# Fitting a Nanobody to a Mixed Charged and Oily Site on Oligoribonuclease

The target is bacterial oligoribonuclease, an exonuclease that degrades very short RNAs. The site poses a mixed chemical problem. Acidic Asp13 and Asp112 lie close to oily Met16, Leu19 and Val62, with Phe61 exposed nearby, while Lys138, Ser150 and Asn153 offer a more polar edge. A binder has to satisfy charge and bury greasy surface at once.

Every judgement about binding here, like every structure, comes from computer prediction; nothing was measured.

Target sequence: MTNKHQEKWVWVDLEMTGLDPETCVIIEVAVIVTDTEFNEEAQYEGVIWQPDERLEEMIPFVKQMHTANGLIQKVKKSQLQLEQAEDAILEMLKANVAEGKGLLAGNSVWQDRRFLTKYMPKVEAYLHYRQIDVSSLKVLASAWHPKDGSPPNKSSNHTALSDIRASMQELQFYRGRFFESSAS

The binder is a nanobody, numbered sequentially along the chain shown, as is the target.

Starting nanobody: QVQLQESGGGLVQAGGSLRLSCAASERTFNIDIAGWFRQGPGKEREFAAAIIWSDGNTYYADSVKGRFTISRDNDKNTVYLQMNSLKPDDTAVYYCAAVLGGSKSALFFAEGEAYWGQGTQVTVSS

In silico complex, binder last:
């Protein structure tokens, strides 16, 4: 049994049409809830419908990439609206995480938080104000351990959720490398 | 600290070719995306070409597609831009850019949130 009143990590990966939340939109969301030992307790994944004109506004490189990986076609075919995705994520969080006990986690997750604030404010408001940004450890590892501070191979199993699990593995690498064991 | 070093720029006549190179300072630098941007006189910097390091997939701006070829040498941590059929409109400072991993690396690359080289001048005379 998990205690939802304990600290939980809420891993998020958004796919978006660009970096500026004022002009760009969310097209895919993945969420995994874990405890502080990376044990997965719940997950959500959704491709969010957006109108064609918002998809056409992508920078050409990004549009080429999302066309090649098939995400654009999935967005066009999706029946999932942004509000429905937000509500589903919030219901999952309420079932697994007490209000304010979930820390947002991920790679460059400050960027995801900007989009959550604008587009999924009920989800963002449910989370703790602090966050775990694995990219901060990446920057430190590069600076302090340039020879051996980088994790191996970034290959994933080619699912949106596998990118979150890759971020978890990256953080586990840094934990093992740069932090003393707390077993005592 | 990661440093990117461009070379291969210069003066060339229209219809000619140049090959740009960009080397990373450390061989353990794990590039996820690398590529080239350019800035012509009085213009904003624009995307020219990119390569995804893991699978070798390439992407090009419409203005250079079919004339420019991006490639990489993983052993040398180096990215190349072969520029053929050059036009006076290709005159620009060419900047190498690279991003270390992450699911948003394509967006950061596209928006210029990258490690940058100093730039190399390419001038195409008529």
């Amino acid at each position: 049994m998990t205690n939802k009143h304990q600290e939980k990590w809420v891993w998020v990966d958004l796919e978006m049409t660009g970096l500026d939340p004022e002009t760009c939109v969310i097209i895919e969301v993945a969420v995994i809830v874990t405890d502080t030992e990376f044990n997965e307790e719940a997950q959500y994944e959704g491709v969010i419908w957006q109108p064609d004109e918002r998809l056409e506004e992508m920078i050409p490189f990004v549009k080429q990439m999302h066309t090649a990986n098939g995400l654009i076609q999935k967005v066009k075919k999706s029946q999932l609206q942004l509000e429905q995705a937000e509500d589903a994520i919030l219901e999952m969080l309420k079932a697994n995480v007490a209000e304010g006990k979930g820390l947002l986690a991920g790679n460059s997750v400050w960027q995801d938080r900007r989009f959550l604030t604008k587009y999924m404010p009920k989800v963002e408001a449910y989370l703790h104000y602090r966050q775990i940004d694995v990219s901060s450890l990446k920057v430190l590892a590069s600076a302090w351990h340039p020879k051996d501070g980088s994790p191996p191979n970034k290959s994933s199993n080619h699912t949106a959720l596998s990118d979150i699990r890759a971020s978890m593995q990256e953080l586990q690498f840094y934990r093992g490398r740069f932090f003393e064991s707390s077993a005592s | 600290q990661v440093q990117l070093q461009e070379s291969g720029g210069g003066l060339v006549q229209a219809g000619g070719s140049l090959r740009l190179s960009c080397a990373a300072s450390e061989r353990t630098f794990n590039i996820d995306i690398a590529g080239w941007f350019r800035q012509g006189p009085g213009k904003e910097r624009e995307f020219a070409a990119a390569i995804i390091w893991s699978d070798g997939n390439t992407y090009y701006a419409d203005s250079v597609k079919g004339r420019f070829t991006i490639s990489r040498d993983n052993d040398k941590n180096t990215v190349y831009l072969q520029m053929n059929s050059l036009k006076p409109d290709d005159t620009a400072v060419y900047y190498c850019a690279a991003v270390l991993g992450g699911s948003k690396s394509a967006l950061f690359f596209a928006e210029g949130e990258a490690y940058w080289g100093q730039g190399t001048q390419v001038t195409v005379s008529s």

In the starting model, the third binding loop (CDR3) does most of the work. Binder Lys104 forms salt bridges with target Asp13 and Asp112, while Leu107, Phe108 and Phe109 cover oily target surface. The starting design is the first current lead.

## Glycine 101 to isoleucine

Gly101 sits in CDR3 and makes only slight contact with target Lys138. This substitution gives it a bulky, oily side chain.

The isoleucine variant is predicted to bind the target less tightly than the current lead, which stays unchanged. Ile101 touches target Lys138, Asn153 and Lys154 only lightly, the modelled pose shifts, and binder Ser103 loses its hydrogen bond to target Asp13. An oily side chain probably gains little among such polar neighbors.

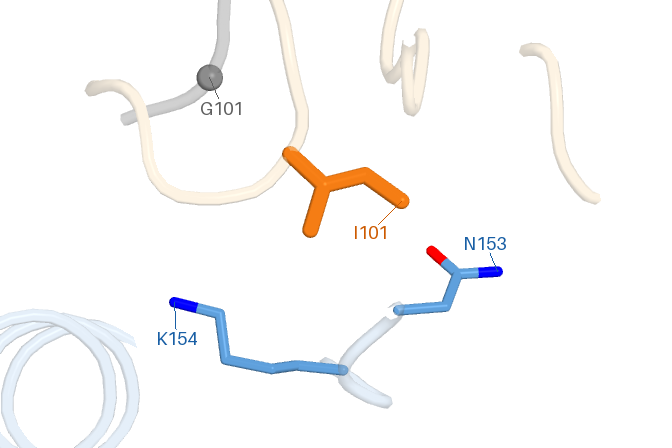
Glycine 101 to isoleucine near target Asn153 and Lys154, with the old side chain gray, the new one orange and the target's residues blue. Each close-up shows one of several predicted models, with close polar atoms joined by dashes; the text counts only contacts that most of the models share.

## Asparagine 30 to glutamine, serine 103 to histidine

Asn30, in the first binding loop (CDR1), lightly touches target Ser150 and Pro151. Ser103, in CDR3, hydrogen-bonds to target Asp13 and packs against Asp163.

Binding is predicted to hold steady versus the current lead, and the pair is not carried forward. The Gln30 side chain hydrogen-bonds to the backbone of target Pro151. His103 packs against Asp13, Asn107, Asp163 and Ser167, with hydrogen bonds to Ser167 and the backbone of Asp163. One set of polar contacts seems to have been exchanged for another of similar worth.

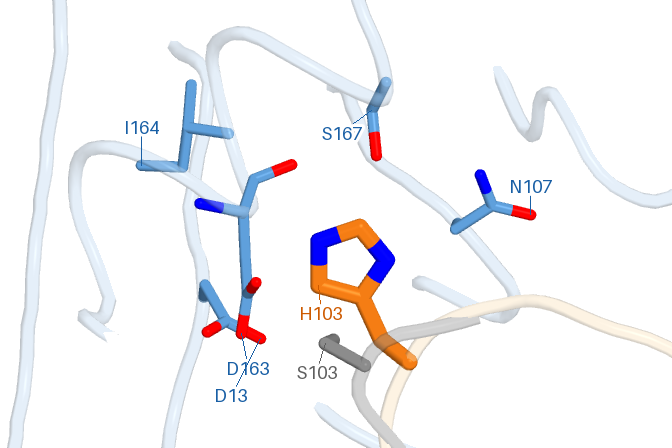
Serine 103 to histidine, shown with target Asp13, Asn107, Asp163, Ile164 and Ser167.

## Alanine 50 to proline, glutamate 111 to glutamine

Ala50, in the second binding loop (CDR2), packs against target Phe61. Glu111, in CDR3, packs against target Leu19.

For this pair, predicted binding to the target is higher, so both substitutions enter the current lead. Pro50 keeps the contact with Phe61. Gln111 still packs against Leu19, adds Ile59, and its side chain hydrogen-bonds to the Leu19 backbone. A neutral side chain may suit this largely oily patch better than a charged one, though the two changes were not tested apart.

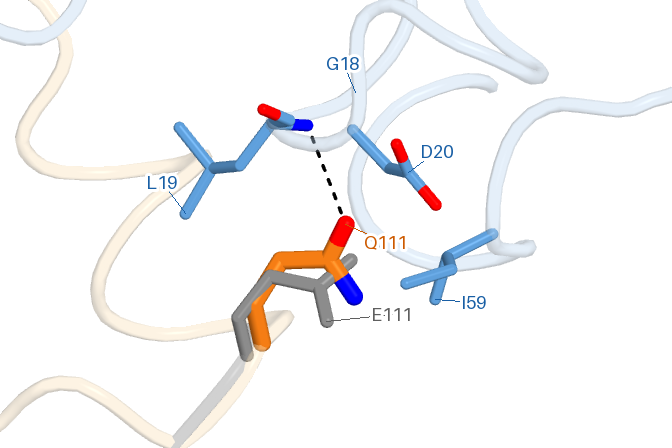
Glutamate 111 to glutamine, shown with target Gly18, Leu19, Asp20 and Ile59.

## Serine 103 to glycine, leucine 107 to tryptophan

Both residues lie in CDR3. In the current lead, the Ser103 side chain hydrogen-bonds to target Asp13 and to the backbone of Asn107. Leu107 packs against target Met16, Gly18, Leu19 and Val62.

This double variant is predicted to bind less tightly than the current lead, which is kept. Trp107 reaches Thr17, Met58 and Ile59 but gives up Met16. Gly103 only grazes Asn107 and Ser108, and hydrogen bonds from Thr28 to Ser150 and from Gln111 to the Leu19 backbone also disappear. The lost polar contacts may outweigh the added aromatic surface, but the pair cannot be separated here.

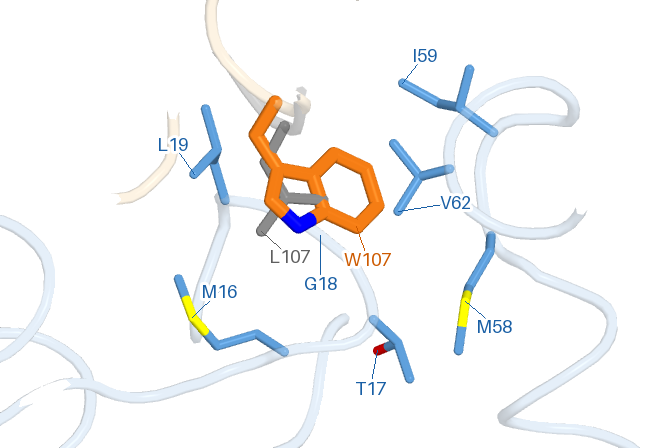
Leucine 107 to tryptophan, shown with target Met16, Thr17, Gly18, Leu19, Met58, Ile59 and Val62.

## Proline 50 to alanine, asparagine 57 to serine, glutamine 111 to glutamate, glutamate 113 to tyrosine

Positions 50 and 111 return to their starting residues. In the current lead, Pro50 packs against target Phe61, and Gln111 packs against Leu19 and Ile59 while hydrogen-bonding to the Leu19 backbone. Asn57, in CDR2, has no steady target contact; Glu113, in CDR3, grazes Leu19.

Binding is predicted to deteriorate sharply versus the current lead, which stands. The model gives no trustworthy placement of this variant, so there are no new contacts to read. Nothing here shows which of the four changes is responsible.

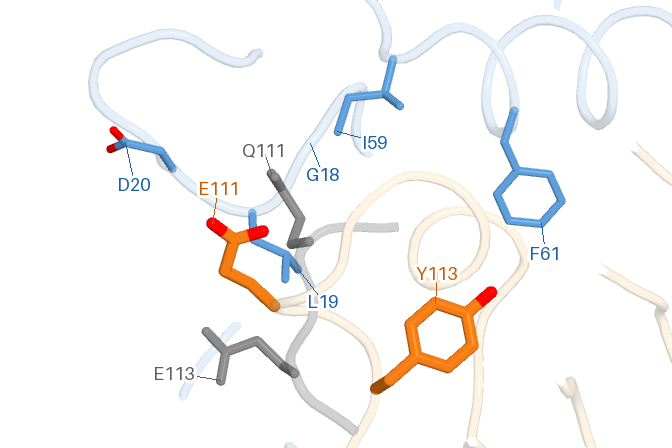
Glutamine 111 to glutamate and glutamate 113 to tyrosine, laid onto the earlier design's pose with target Gly18, Leu19, Asp20, Ile59 and Phe61.

## Tyrosine 59 to leucine, phenylalanine 108 to tyrosine

Tyr59, in CDR2, packs against target Phe61, Gln64 and Met65. Phe108, in CDR3, packs against target Leu19, Ser108, Trp110 and Gln111.

For this pair, predicted binding to the target is lower, and the current lead does not change. Leu59 loses Met65, Tyr108 loses Trp110 and Gln111, and Ser103 drops its hydrogen bond to the Asn107 backbone. Leucine lacks tyrosine's aromatic ring, which may account for some of the loss, but the two changes share the result.

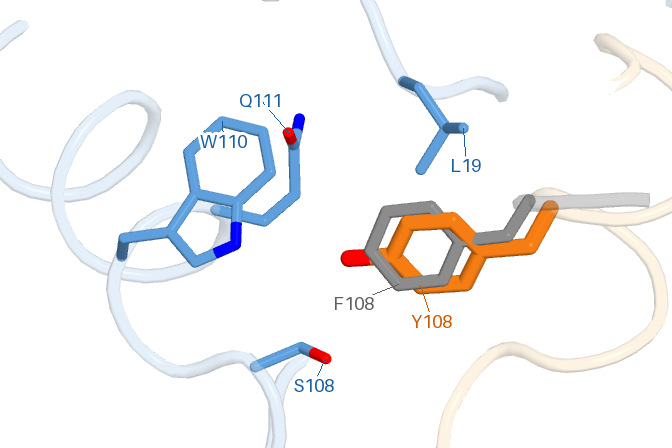
Phenylalanine 108 to tyrosine, shown with target Leu19, Ser108, Trp110 and Gln111.

## Threonine 28 to leucine, alanine 106 to arginine, phenylalanine 109 to leucine, alanine 110 to methionine

Thr28, in CDR1, hydrogen-bonds through its side chain to the backbone of target Pro146 and through its own backbone to Ser150. The other three sit in CDR3: Ala106 packs against Phe61 and Met65, Phe109 against Phe61, and Ala110 against Ile59 and Phe61.

The fourfold variant is predicted to bind far less tightly than the current lead, which is retained. No reliable docked arrangement emerges. Arginine's charge is a plausible misfit beside oily Phe61 and Met65, although any of the four could contribute.

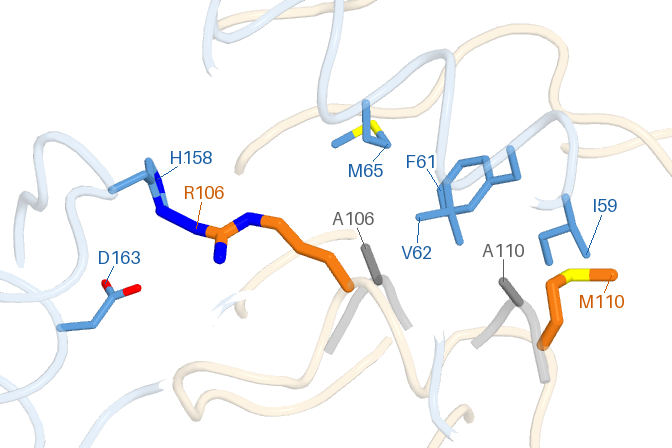
Alanine 106 to arginine and alanine 110 to methionine, shown with target Ile59, Phe61, Val62, Met65, His158 and Asp163.

## Arginine 27 to leucine, isoleucine 52 to glutamate, valine 99 to alanine, serine 103 to glycine

Arg27, in CDR1, and Val99, in CDR3, have no steady target contact. Ile52, in CDR2, lightly touches target Phe61 and Met65. Ser103 hydrogen-bonds to Asp13 and to the backbone of Asn107.

Binding is predicted to improve over the current lead, and all four substitutions are carried forward. Their own contacts are thin: Leu27 grazes Pro146, Glu52 grazes His158, Gly103 grazes Asn107 and Lys154, and Ala99 touches nothing steadily. Elsewhere, Thr28 now packs against Ser142 and Gly149, and Phe29 against Lys138, while Ala106 loses Phe61 and Met65 and Phe108 loses Ser108. These mixed changes do not fully explain the gain.

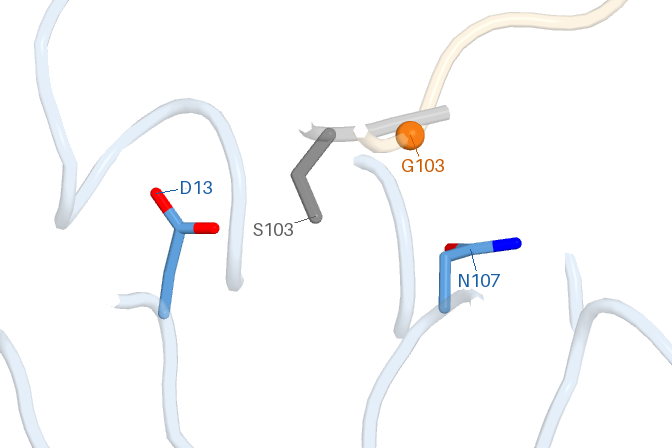
Serine 103 to glycine, shown with target Asp13 and Asn107.

## Proline 50 to leucine, tyrosine 59 to threonine

Both CDR2 residues lean on target Phe61, and Tyr59 also packs against Gln64 and Met65.

For this pair, predicted binding to the target is much lower, so the current lead remains. The model cannot place the variant with confidence. Threonine is smaller than tyrosine and has no aromatic ring, so lost coverage of Phe61 is a reasonable suspicion, with leucine 50 not excluded.

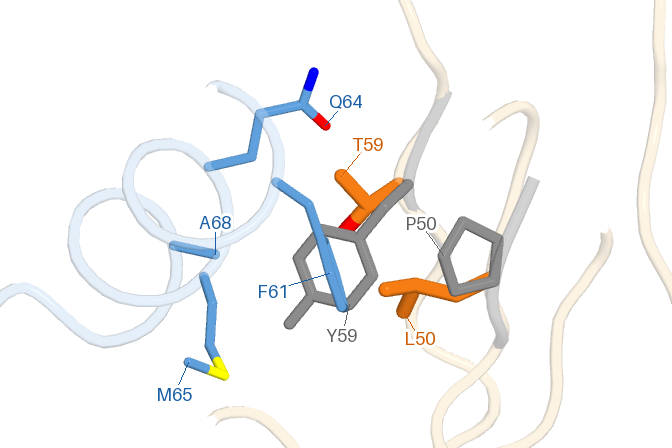
Tyrosine 59 to threonine and proline 50 to leucine, laid onto the earlier design's pose with target Phe61, Gln64, Met65 and Ala68.

## Asparagine 30 to histidine, glutamate 52 to serine, glycine 102 to arginine, phenylalanine 108 to lysine

Asn30 grazes target Asn153, Glu52 grazes His158, and Gly102, in CDR3, grazes Lys138 and Lys154. Phe108 does more, packing against Leu19, Trp110 and Gln111.

This variant is predicted to bind far less tightly than the current lead, which is unaltered. Its position on the target is left unresolved. Arginine 102 would bring positive charge towards two target lysines, a likely source of repulsion, but the fault cannot be pinned on one change.

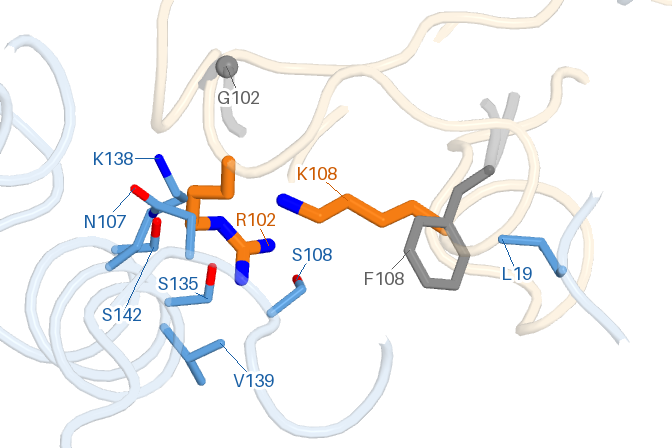
Glycine 102 to arginine and phenylalanine 108 to lysine, laid onto the earlier design's pose with target Leu19, Asn107, Ser108, Ser135, Lys138, Val139 and Ser142.

## Threonine 28 to asparagine, glycine 102 to proline, glycine 103 to aspartate, leucine 107 to glycine

Thr28 packs against target Ser142, Pro146 and Gly149, with hydrogen bonds to the Pro146 backbone and, from its own backbone, to Ser150. Gly102 grazes Lys138 and Lys154; Gly103 grazes Asn107 and Lys154. Leu107 packs against Met16, Gly18, Leu19 and Val62.

Binding is predicted to deteriorate greatly versus the current lead, which carries on as before. Again the prediction yields no dependable pose. Glycine 107 has no side chain to cover the oily patch, which probably hurts, though three other changes accompany it.

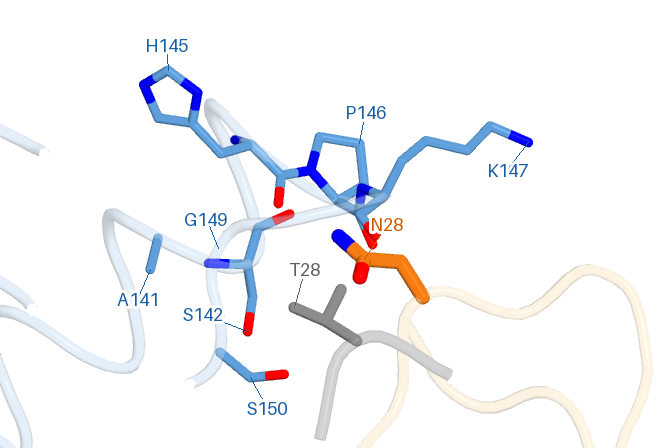
Threonine 28 to asparagine, laid onto the earlier design's pose with target Ala141, Ser142, His145, Pro146, Lys147, Gly149 and Ser150.

## Phenylalanine 109 to tyrosine

Phe109, in CDR3, packs against target Phe61. Tyrosine keeps the ring and adds a polar hydroxyl group.

For this single substitution, predicted binding to the target is much lower, and Phe109 stays in the current lead. The variant has no credible modelled pose, so its contacts cannot be compared. The added polarity may be poorly tolerated beside Phe61.

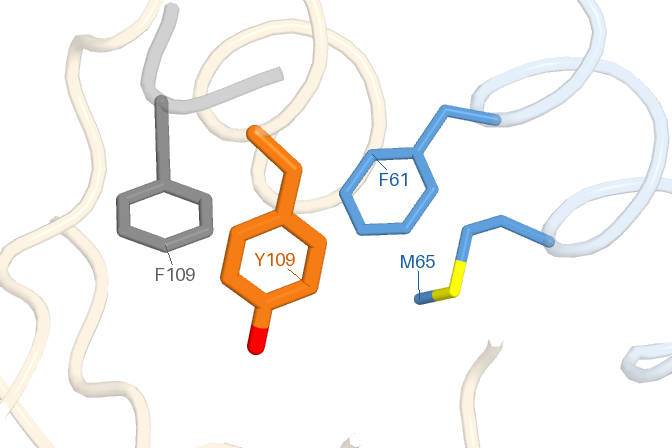
Phenylalanine 109 to tyrosine, shown with target Phe61 and Met65.

## Proline 50 to alanine, aspartate 55 to serine, phenylalanine 108 to serine, glutamine 111 to glutamate

Pro50 packs against target Phe61, and Asp55, also in CDR2, hydrogen-bonds to His158. Phe108 packs against Leu19, Trp110 and Gln111, while Gln111 of the binder packs against Leu19.

The variant is predicted to bind far less tightly than the current lead, which holds its place. Here a pose is available. Ala50 and Glu111 keep their packing, but Ser55 loses His158 and Ser108 merely grazes Leu19. Lys104 gains a hydrogen bond to the Leu14 backbone and Ala106 packs against Met65, while Thr28 and Phe29 lose contacts with Pro146, Gly149 and Ser150. Serine's small, polar side chain probably replaces phenylalanine poorly, within a result shared by four changes.

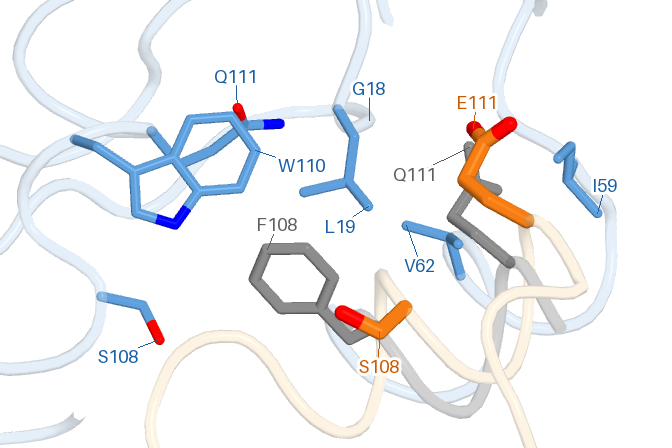
Phenylalanine 108 to serine and glutamine 111 to glutamate, shown with target Gly18, Leu19, Ile59, Val62, Ser108, Trp110 and Gln111.

## Leucine 107 to tryptophan

Leu107 packs against target Met16, Gly18, Leu19 and Val62. The substitution seen earlier alongside serine 103 to glycine is now made alone, in a lead that already carries Gly103.

Binding is predicted to improve over the current lead, and Trp107 is carried forward. It keeps all four of leucine's partners, including Met16. Thr28 exchanges its hydrogen bonds to Pro146 and Ser150 for one to Ser142 and leaves Gly149, while Phe29 packs against Pro151 and framework residue Phe37 against Phe61. Tryptophan's larger aromatic surface likely suits this oily patch.

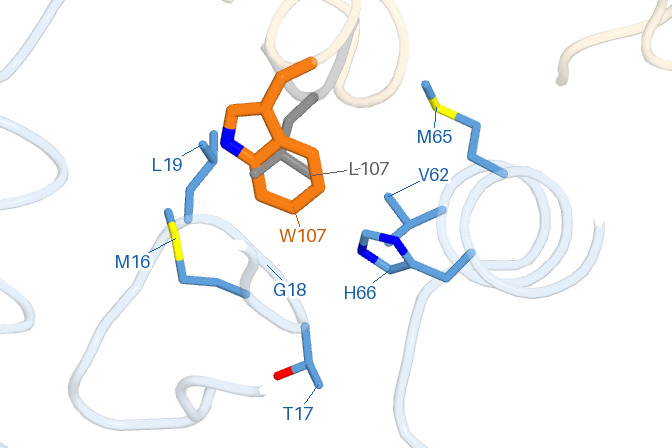
Leucine 107 to tryptophan, shown with target Met16, Thr17, Gly18, Leu19, Val62, Met65 and His66.

## Aspartate 55 to tyrosine, lysine 104 to arginine

Asp55 hydrogen-bonds to target His158. Lys104 forms salt bridges with Asp13 and Asp112, and its side chain hydrogen-bonds to the Asn107 backbone.

For this pair, predicted binding to the target is much lower, and neither change is kept. No pose can be relied on. Arginine preserves the positive charge, so loss of charge at 104 cannot be the explanation; its different size and shape, or the loss of Asp55, may be.

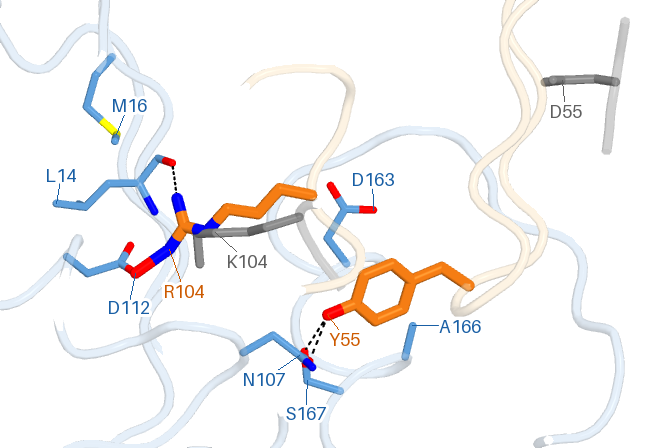
Lysine 104 to arginine and aspartate 55 to tyrosine, shown with target Leu14, Met16, Asn107, Asp112, Asp163, Ala166 and Ser167.

## The best design

The overall best is the design completed by leucine 107 to tryptophan. It also carries Leu27, Pro50, Glu52, Ala99, Gly103 and Gln111, and its predicted binding is far better than that of the starting nanobody.

Final nanobody: QVQLQESGGGLVQAGGSLRLSCAASELTFNIDIAGWFRQGPGKEREFAAPIEWSDGNTYYADSVKGRFTISRDNDKNTVYLQMNSLKPDDTAVYYCAAALGGGKSAWFFAQGEAYWGQGTQVTVSS

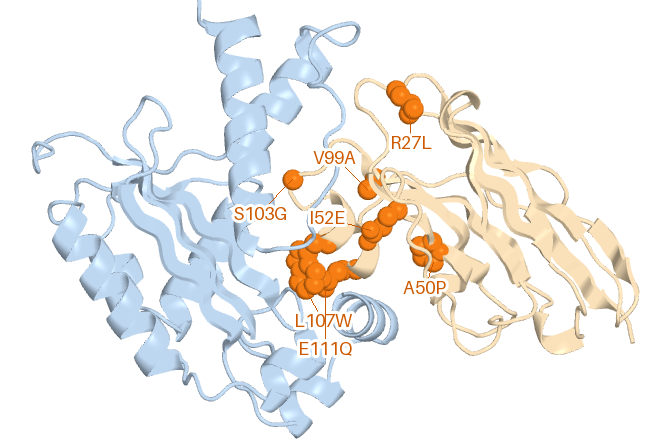
The whole final complex, with the target pale blue, the binder pale orange and the side chains that differ from the start shown as orange spheres.

## What this target wants from a binder

The predictions favor an oily, aromatic CDR3 anchored by one positive charge. Position 107 wants a large apolar side chain over target Met16, Gly18, Leu19 and Val62. Tryptophan is favored there, but only in the later lead; paired with glycine 103 in an earlier one, it came out worse, so context matters. Position 109 wants phenylalanine against Phe61, and the tyrosine result, from a single change, is the clearest warning against added polarity.

Phenylalanine is also the favored choice at 108, and tyrosine at 59. Every replacement tried at either position lowered predicted binding, but always in company, so the evidence is suggestive. The same caution covers Lys104, facing Asp13 and Asp112, and Asp55, facing His158: both are best kept, though neither was tested alone.

Some positions are more forgiving. Proline 50 and glutamine 111 arrived together in a favored design, and their separate worth is unknown. Position 103 accepts serine, histidine or glycine in at least one competitive design, so its hydrogen bond to Asp13 does not look essential. Near Lys138 and Lys154, glycine 101 is better left small, and adding positive charge at 102 looks unwise. Above all, the predictions favor protecting the oily contacts with Phe61 and Leu19 before seeking new polar ones at the edge.